# Antibody designs against an acyltransferase

The target was acyl-[acyl-carrier-protein]--UDP-N-acetylglucosamine O-acyltransferase.

Target sequence: MGNDNWIMAYVHIAHDCQVGNNTIFANNTTLGGHVEVGDNVIFGGFSGAHQFCKIGAHSFLGMYSGVARDLPPYVIVMGQPAEPRGINPLGFKKKRFLKGSNKEH

Starting Fv, with VH and VL each numbered sequentially: VH: EVQLVESGGGLIQPGGSLRLSCSASEFTFSDYFMTWVRQAPGKGLEWVSIIVDKRTTIYADSVKGRFSISRDDSRNTLYLQMNSLRAEDTAVYYCARMGYAFPDDGISFFLDIWGQGTMVTVSS VL: QSALTQPPSASGSPGQSVTISCTGTRSDIGALIGASWYQQHPGKAPKLIISENSKRPSGVPARFSGSKSGNRASLTVSGLQTEDEADYYCSSLDVNTFETVFGTGTKVTVL

Predicted structure:
Amino acid sequence: MGNDNWIMAYVHIAHDCQVGNNTIFANNTTLGGHVEVGDNVIFGGFSGAHQFCKIGAHSFLGMYSGVARDLPPYVIVMGQPAEPRGINPLGFKKKRFLKGSNKEH
Amino acid sequence: EVQLVESGGGLIQPGGSLRLSCSASEFTFSDYFMTWVRQAPGKGLEWVSIIVDKRTTIYADSVKGRFSISRDDSRNTLYLQMNSLRAEDTAVYYCARMGYAFPDDGISFFLDIWGQGTMVTVSS
Amino acid sequence: QSALTQPPSASGSPGQSVTISCTGTRSDIGALIGASWYQQHPGKAPKLIISENSKRPSGVPARFSGSKSGNRASLTVSGLQTEDEADYYCSSLDVNTFETVFGTGTKVTVL
């Protein structure tokens, strides 16, 4: 667990997770085992990630979002399973989504 | 110019129904979250609902179960179906486009484009 | 219901500065959810004047500035002009519910 993280009520972070810096886990967030969370990731209420997922930095998981695949950095995801719904407007100019071997956005 | 235009407001009796429309132009409508915000006469802004996509909608407690937000991306149109209307629903209804950004730390959501509003009056 | 608290009014003479506070909670502004500010003249739609705590959209005069510290955001209007007389609302979003939250609104009067 890195620095400056905020873990709200009823959060479950399973074994062997790696969590970066400056993250927020809102109420009832759940991570499976071996999840990697980048810096500045925000988990909305009742969101979560399946085991072994890698959550790219600066991503926002909306309320009730369940992520079953790796997320690229700088995305907003909503739904279950979560789907990308936008890109960082600051990065409209030139942050690209990286399609991982198991990602769609 | 990027534009939102609301329509469908009017006078209705309590218990009645009304459907508002918001027509969008000059931007890729399907890329944006869309929001309804209302303002009762002489009062502040009150968030009503947001639609992320056709399956992901969130409502203020004051309208849950009575209002339904929807969108038709092929027609660039946002809708608000208002049922079981009450006097306290009397307001100007604005549609608004939600943008977002990632400042140095955290995230920001903001309503960067607003329509001019449509008036709904619920009166017996 | 609104969760962000603003003073009901503020006033200043032309050329002076007015600062409006906006106090949120740990689940919105305090949870690193940025603040935005809207100006509304009577009979008009709100207009975004500050996003991302401090960023001015194109066309917004430089005399409008915003800041955030902890769960409090501030809007400052420097060099106050008569056209700045309007209602001002802050806004943020609750990270638990994804609900947009507006401030209670501040009426700015130019004396």

All structures and binding effects were computed, and only experiments could confirm them.

Design 1. VH G99L replaced a CDR-H3 glycine that had no stable target contact. Predicted affinity was essentially unchanged, and the starting design remained the baseline. The pose shifted and VL V95 lost target M8, while the leucine made no lasting contact of its own.

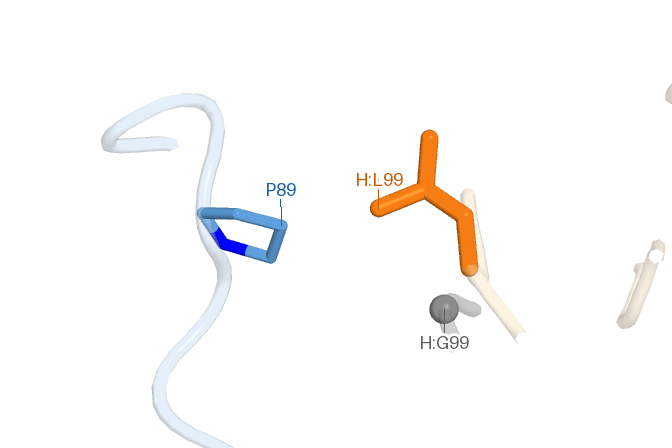
VH G99L near target P89, with the old side chain gray, the new one orange and target residues blue. Dashes in these pictures mark polar contacts in a single prediction; the discussion ignores those that don't recur across predictions.

Design 2. VL I33N and V95K were combined. I33 had grazed target I42 and F60, while V95 had packed against target M8 and A26 and shared a backbone hydrogen bond with G45. The pair was predicted to diminish binding sharply and was dropped. No reliable pose emerged. Polar side chains may have suited this largely nonpolar patch poorly.

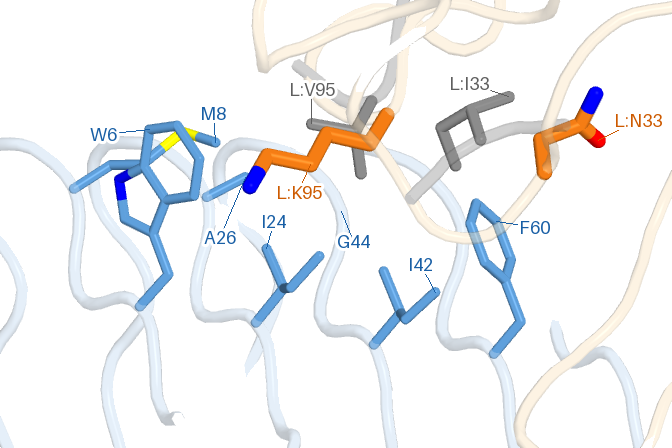
VL V95K and I33N laid onto the earlier pose, near target M8, A26, I42 and F60.

Design 3. VL L32V shortened a residue resting on target I24, and VL V95S altered the contact with target M8, A26 and G45. Predicted affinity was far lower, so the baseline stood. The complex could not be modelled confidently. Both mutations removed hydrophobic surface, a plausible cause, although neither was tested alone.

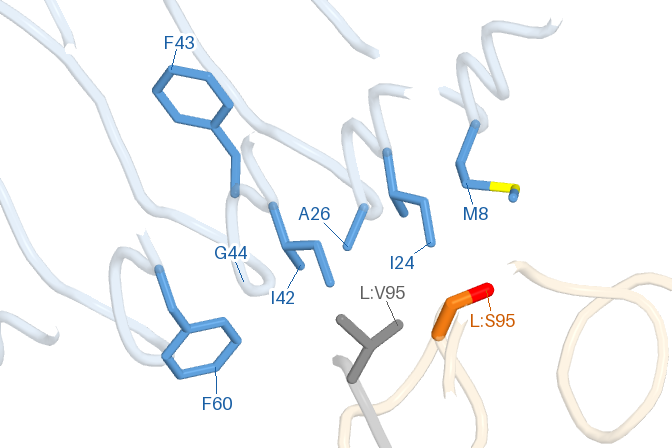
VL V95S among target M8, I24, A26 and I42.

Design 4. VH Y100E and I107W changed two CDR-H3 residues that touched target I76, with I107 also reaching target F60. This was expected to be a much weaker binder and was discarded. Its placement was uncertain, so contacts could not show whether the added charge or the added bulk was responsible.

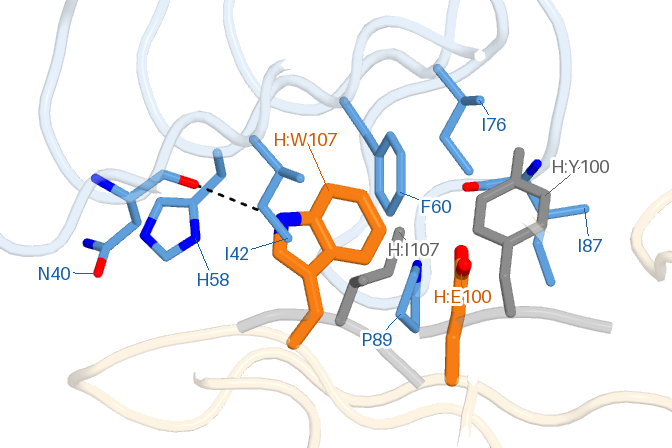
VH Y100E and I107W with target H58, F60, I76 and I87.

Design 5. VH T56Y enlarged a CDR-H2 residue lying against target M78. Predicted affinity stayed about level, and the baseline was retained. In a shifted pose, the tyrosine packed against target M78 and G79 and hydrogen-bonded to the M63 backbone. Further contacts appeared elsewhere, but these additions brought no evident benefit.

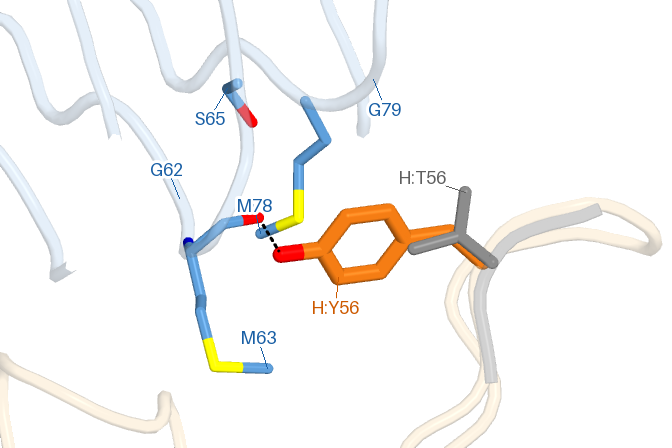
VH T56Y beside target M63, M78 and G79.

Design 6. VL A31Y was paired with VL N96Q. A31 had only brushed target W6, M8 and I24; N96 had packed against target N27 and hydrogen-bonded to the N27 and G45 backbones. The pair was predicted to boost binding and became the baseline. The pose moved, with Y31 settling on target W6 and I24 as VL R26 and L32 left them. Q96 kept the backbone bonds, added a hydrogen bond to target N27 and extended its packing to A26 and G45. Greater reach probably helped, at either position or both.

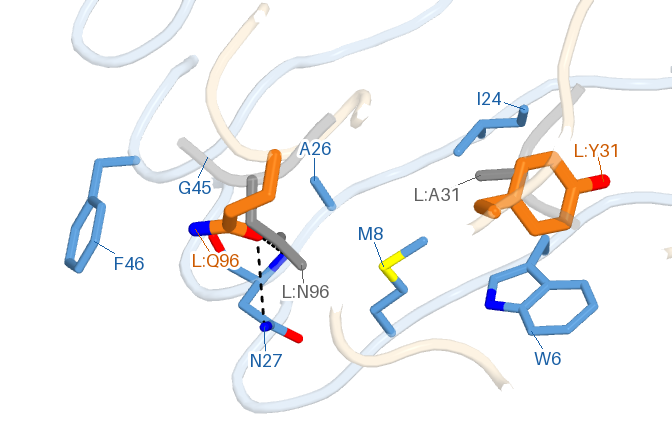
VL N96Q and A31Y with target W6, I24, A26, N27 and G45.

Design 7. VH F110Y changed a residue without stable target contacts, and VL Q96R replaced the glutamine engaging target A26, N27 and G45. Predicted affinity was lower, and neither was kept. The arginine met target M8 and A26 and held the G45 backbone bond but lost the bonds to N27, suggesting that an amide fitted better. VH F33 also left target I76.

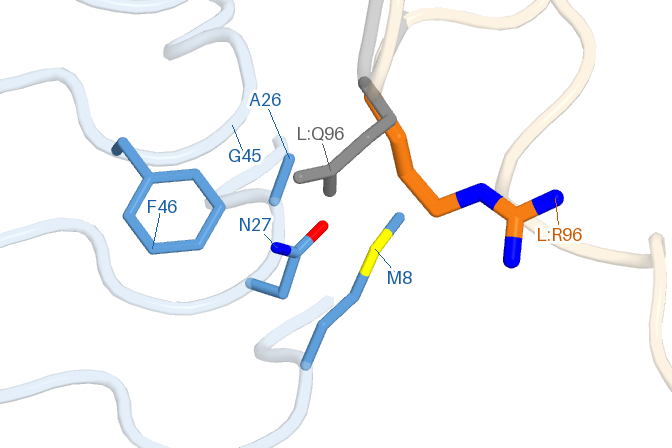
VL Q96R near target M8, A26, N27 and G45.

Design 8. VL F98I removed a CDR-L3 ring that lay against target F60 and M78. The design was expected to be a weaker binder and was set aside. Isoleucine retained those partners and added target G62, but the pose shifted, separating VH F33 from target G86 and VL Y31 from target I24. The ring may have helped hold the Fv's orientation.

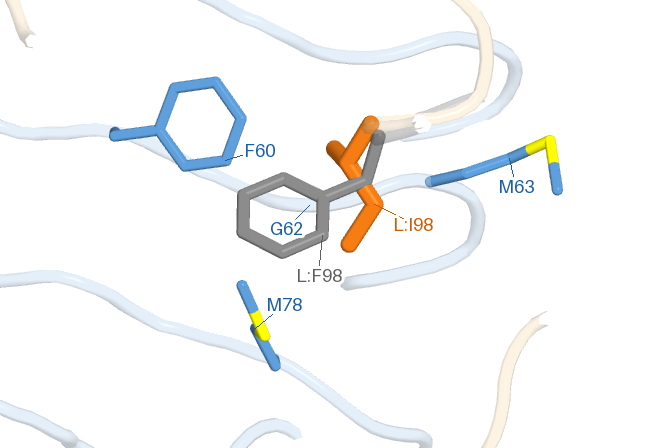
VL F98I with target F60, G62, M63 and M78.

Design 9. VH R55N removed a positive charge close to target R85, alongside VL F98I at the contact with target F60 and M78. Together they were predicted to diminish binding, leaving the baseline in place. N55 made no stable contact, while I98 additionally reached target G62 and M63 in a shifted pose. Any relief of charge repulsion apparently failed to offset losing the ring.

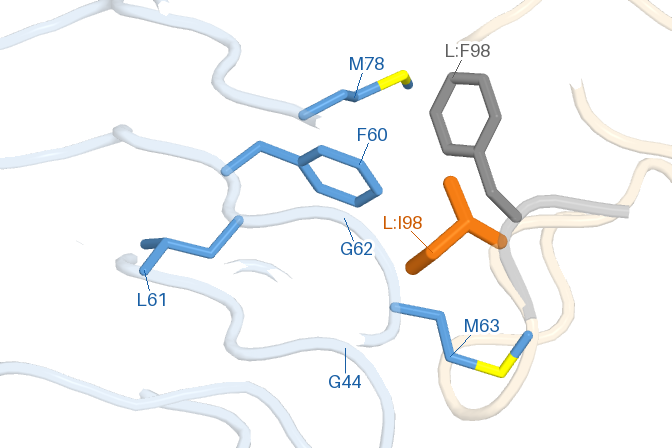
VL F98I among target F60, G62, M63 and M78.

Design 10. VH F33L replaced a ring touching target I76, R85 and G86, and VL Q96E changed the amide bonded to target N27. Predicted affinity was much lower, and both were rejected. No trustworthy pose was obtained. A glutamate side chain cannot donate hydrogen bonds as glutamine does, which may have mattered, as may the missing ring.

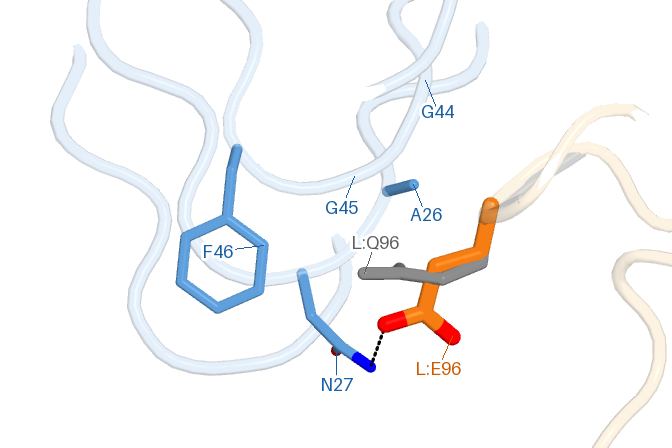
VL Q96E beside target A26, N27 and G45.

Design 11. VH T56I made the residue against target M78 nonpolar while preserving its branching. This was expected to be a stronger binder and became the baseline. The isoleucine packed against target R85, and VH I107 gained target I42. A compact hydrophobic group probably suited the aliphatic stretch of the arginine better than threonine or the bulky tyrosine of design 5.

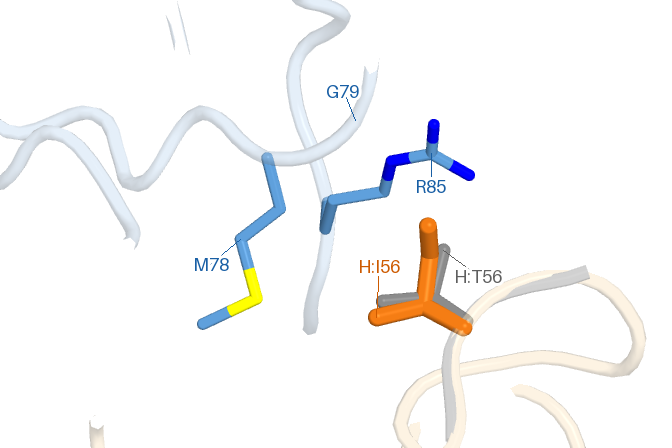
VH T56I with target M78, G79 and R85.

Design 12. VH F109Y added a hydroxyl to the ring contacting target F60 and I76. The mutation was predicted to diminish binding greatly and was not retained. Tyrosine kept the same partners, but VH Y100 lost target I76 and VH I107 lost target F60. The hydroxyl may have been hard to accommodate in this hydrophobic cluster, disturbing its neighbours.

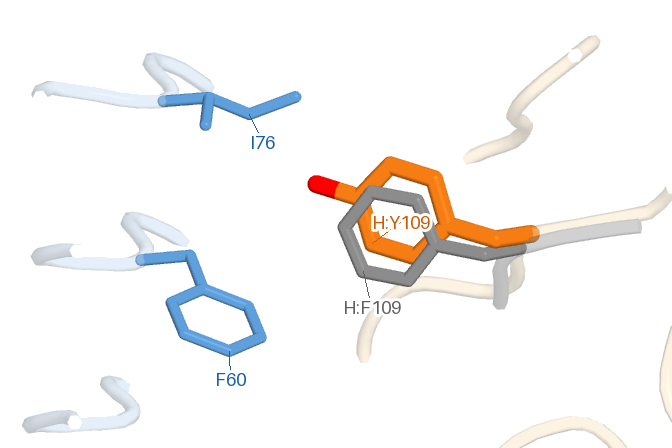
VH F109Y against target F60 and I76.

Design 13. VH F33L, at the contact with target I76, R85 and G86, was combined with VL T97W, where threonine touched target M63. Predicted affinity was lower, so the baseline held. In a shifted pose, tryptophan spread over target F46, M63 and Y64, but L33 lost stable contact and VH Y100 left target I87. Those losses seemingly outweighed the new packing.

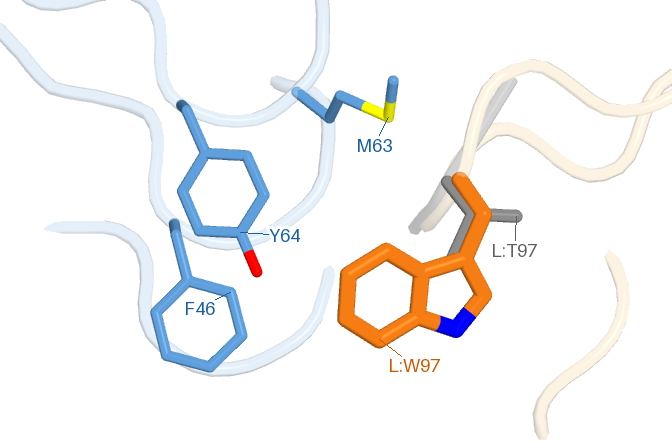
VL T97W with target F46, M63 and Y64.

Design 14. VH Y100D accompanied VL S27Q. Y100 had packed against target I76, G86 and I87 and hydrogen-bonded to the I87 backbone; S27 had skimmed target W6. The result was expected to be a far weaker binder and was dropped. D100 merely grazed target K95 and R96, Q27 made no lasting contact, and the shifted pose took VH F33 and V52 off target R85. Aspartate was probably too short and polar to replace the tyrosine's packing.

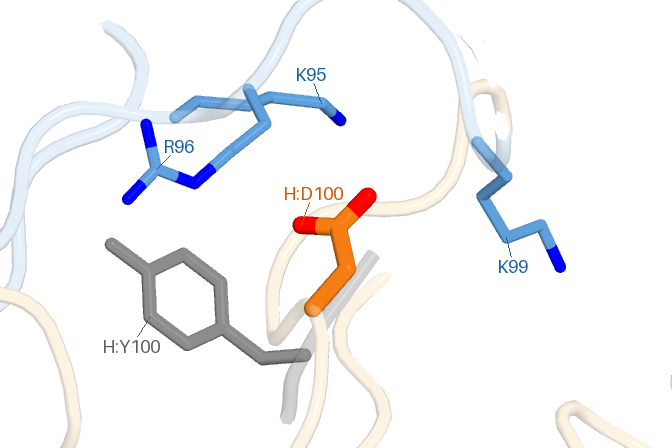
VH Y100D near target K95, R96 and K99, with the old binder laid onto the new pose.

Design 15. VH G99L and Y100K changed the noncontacting glycine and the tyrosine engaging target I76, G86 and I87. Predicted affinity was higher, and both entered the baseline. K100 preserved the packing on target I76 and the I87 backbone bond, plausibly because lysine combines a long hydrocarbon stem with a donor tip. VH F102 gained target I76 and VH I107 gained target S59. L99 still made no stable contact and had been neutral in design 1, but an effect on loop shape remained possible.

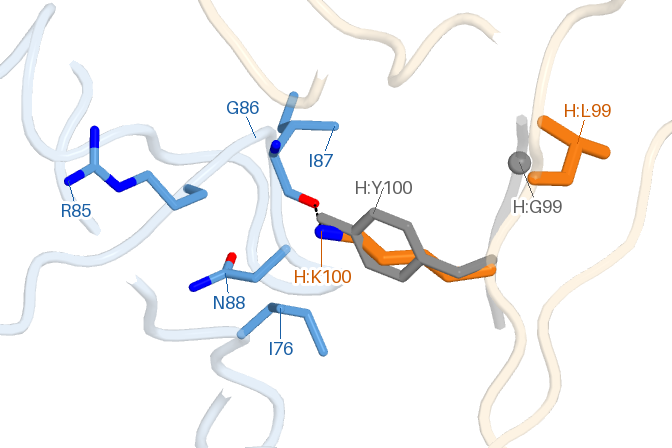
VH Y100K and G99L with target I76, G86 and I87.

Design 16. VH I56T restored threonine where isoleucine now touched target M78 and R85. The reversion was predicted to diminish binding severely, so isoleucine stayed. Threonine kept target M78 and hydrogen-bonded to R85, while VH F102 lost target I76. As in design 11, nonpolar packing on the arginine appeared valuable, and a hydrogen bond did not replace it.

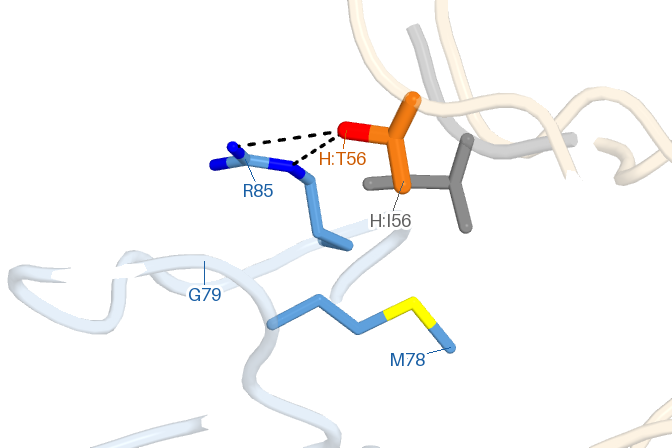
VH I56T beside target M78, G79 and R85.

Design 17. VH F102Q and G106T were made together. F102 had packed against target H58, Y74, I76 and P89, and the G106 backbone had hydrogen-bonded to target H58. Predicted affinity was lower, and neither was adopted. In a shifted pose, Q102 bonded to the target H58 backbone but packed only against Y74, while T106 just brushed target N22 and N40. Losing either the ring's broad surface or glycine's flexibility could have been responsible.

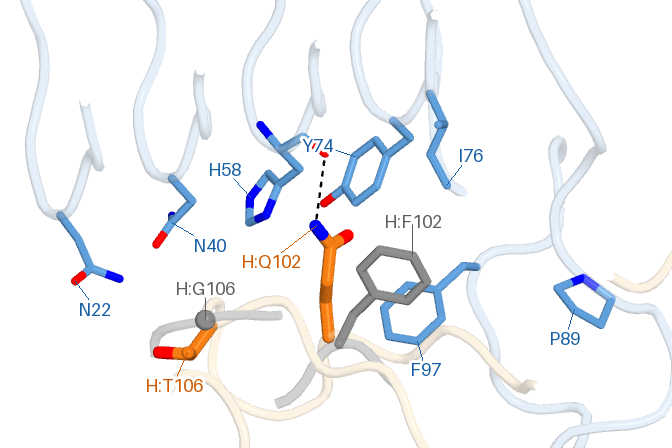
VH F102Q and G106T with target N22, N40, H58, Y74 and P89.

The best overall was design 15, carrying VH T56I, G99L and Y100K with VL A31Y and N96Q. Its interface was modelled confidently, and its predicted affinity was far higher than that of the starting design.

Final sequence: VH: EVQLVESGGGLIQPGGSLRLSCSASEFTFSDYFMTWVRQAPGKGLEWVSIIVDKRITIYADSVKGRFSISRDDSRNTLYLQMNSLRAEDTAVYYCARMLKAFPDDGISFFLDIWGQGTMVTVSS VL: QSALTQPPSASGSPGQSVTISCTGTRSDIGYLIGASWYQQHPGKAPKLIISENSKRPSGVPARFSGSKSGNRASLTVSGLQTEDEADYYCSSLDVQTFETVFGTGTKVTVL

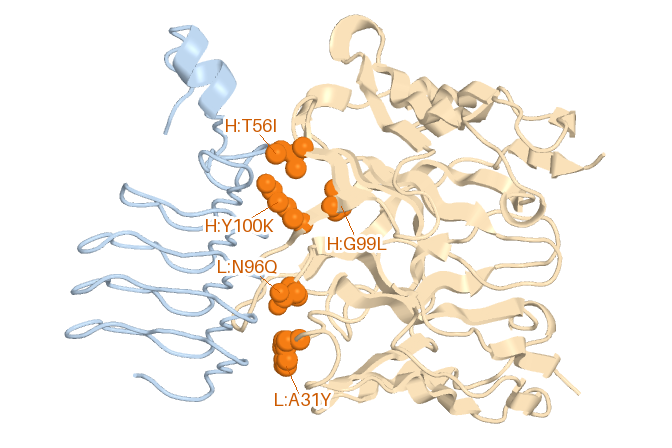
The final complex, with the target pale blue, the binder pale orange and side chains differing from the start as orange spheres.

The predictions favored hydrophobic coverage of target F60, I76 and M78, supplied by VH F33, V52, F102, I107 and F109 and VL F98. Around that core, they favored a compact nonpolar residue at VH 56 against target R85, a long hydrogen-bond donor at VH 100 reaching the target I87 backbone, and glutamine at VL 96 beside target N27 and G45. VL I33 and V95 covered target I42 in the final model, while VH D31 and D53, never varied, formed salt bridges with target K93 and R85, respectively.

Single mutations argued against a hydroxyl on VH F109, isoleucine at VL 98 and threonine at VH 56. With less certainty, paired mutations argued against acids at VH 100, charges at VL 96, polar residues at VL 95 and removing the rings of VH F33 or F102. Extra contacts alone did not reliably raise predicted affinity; the favored changes added packing while leaving the aromatic core in place.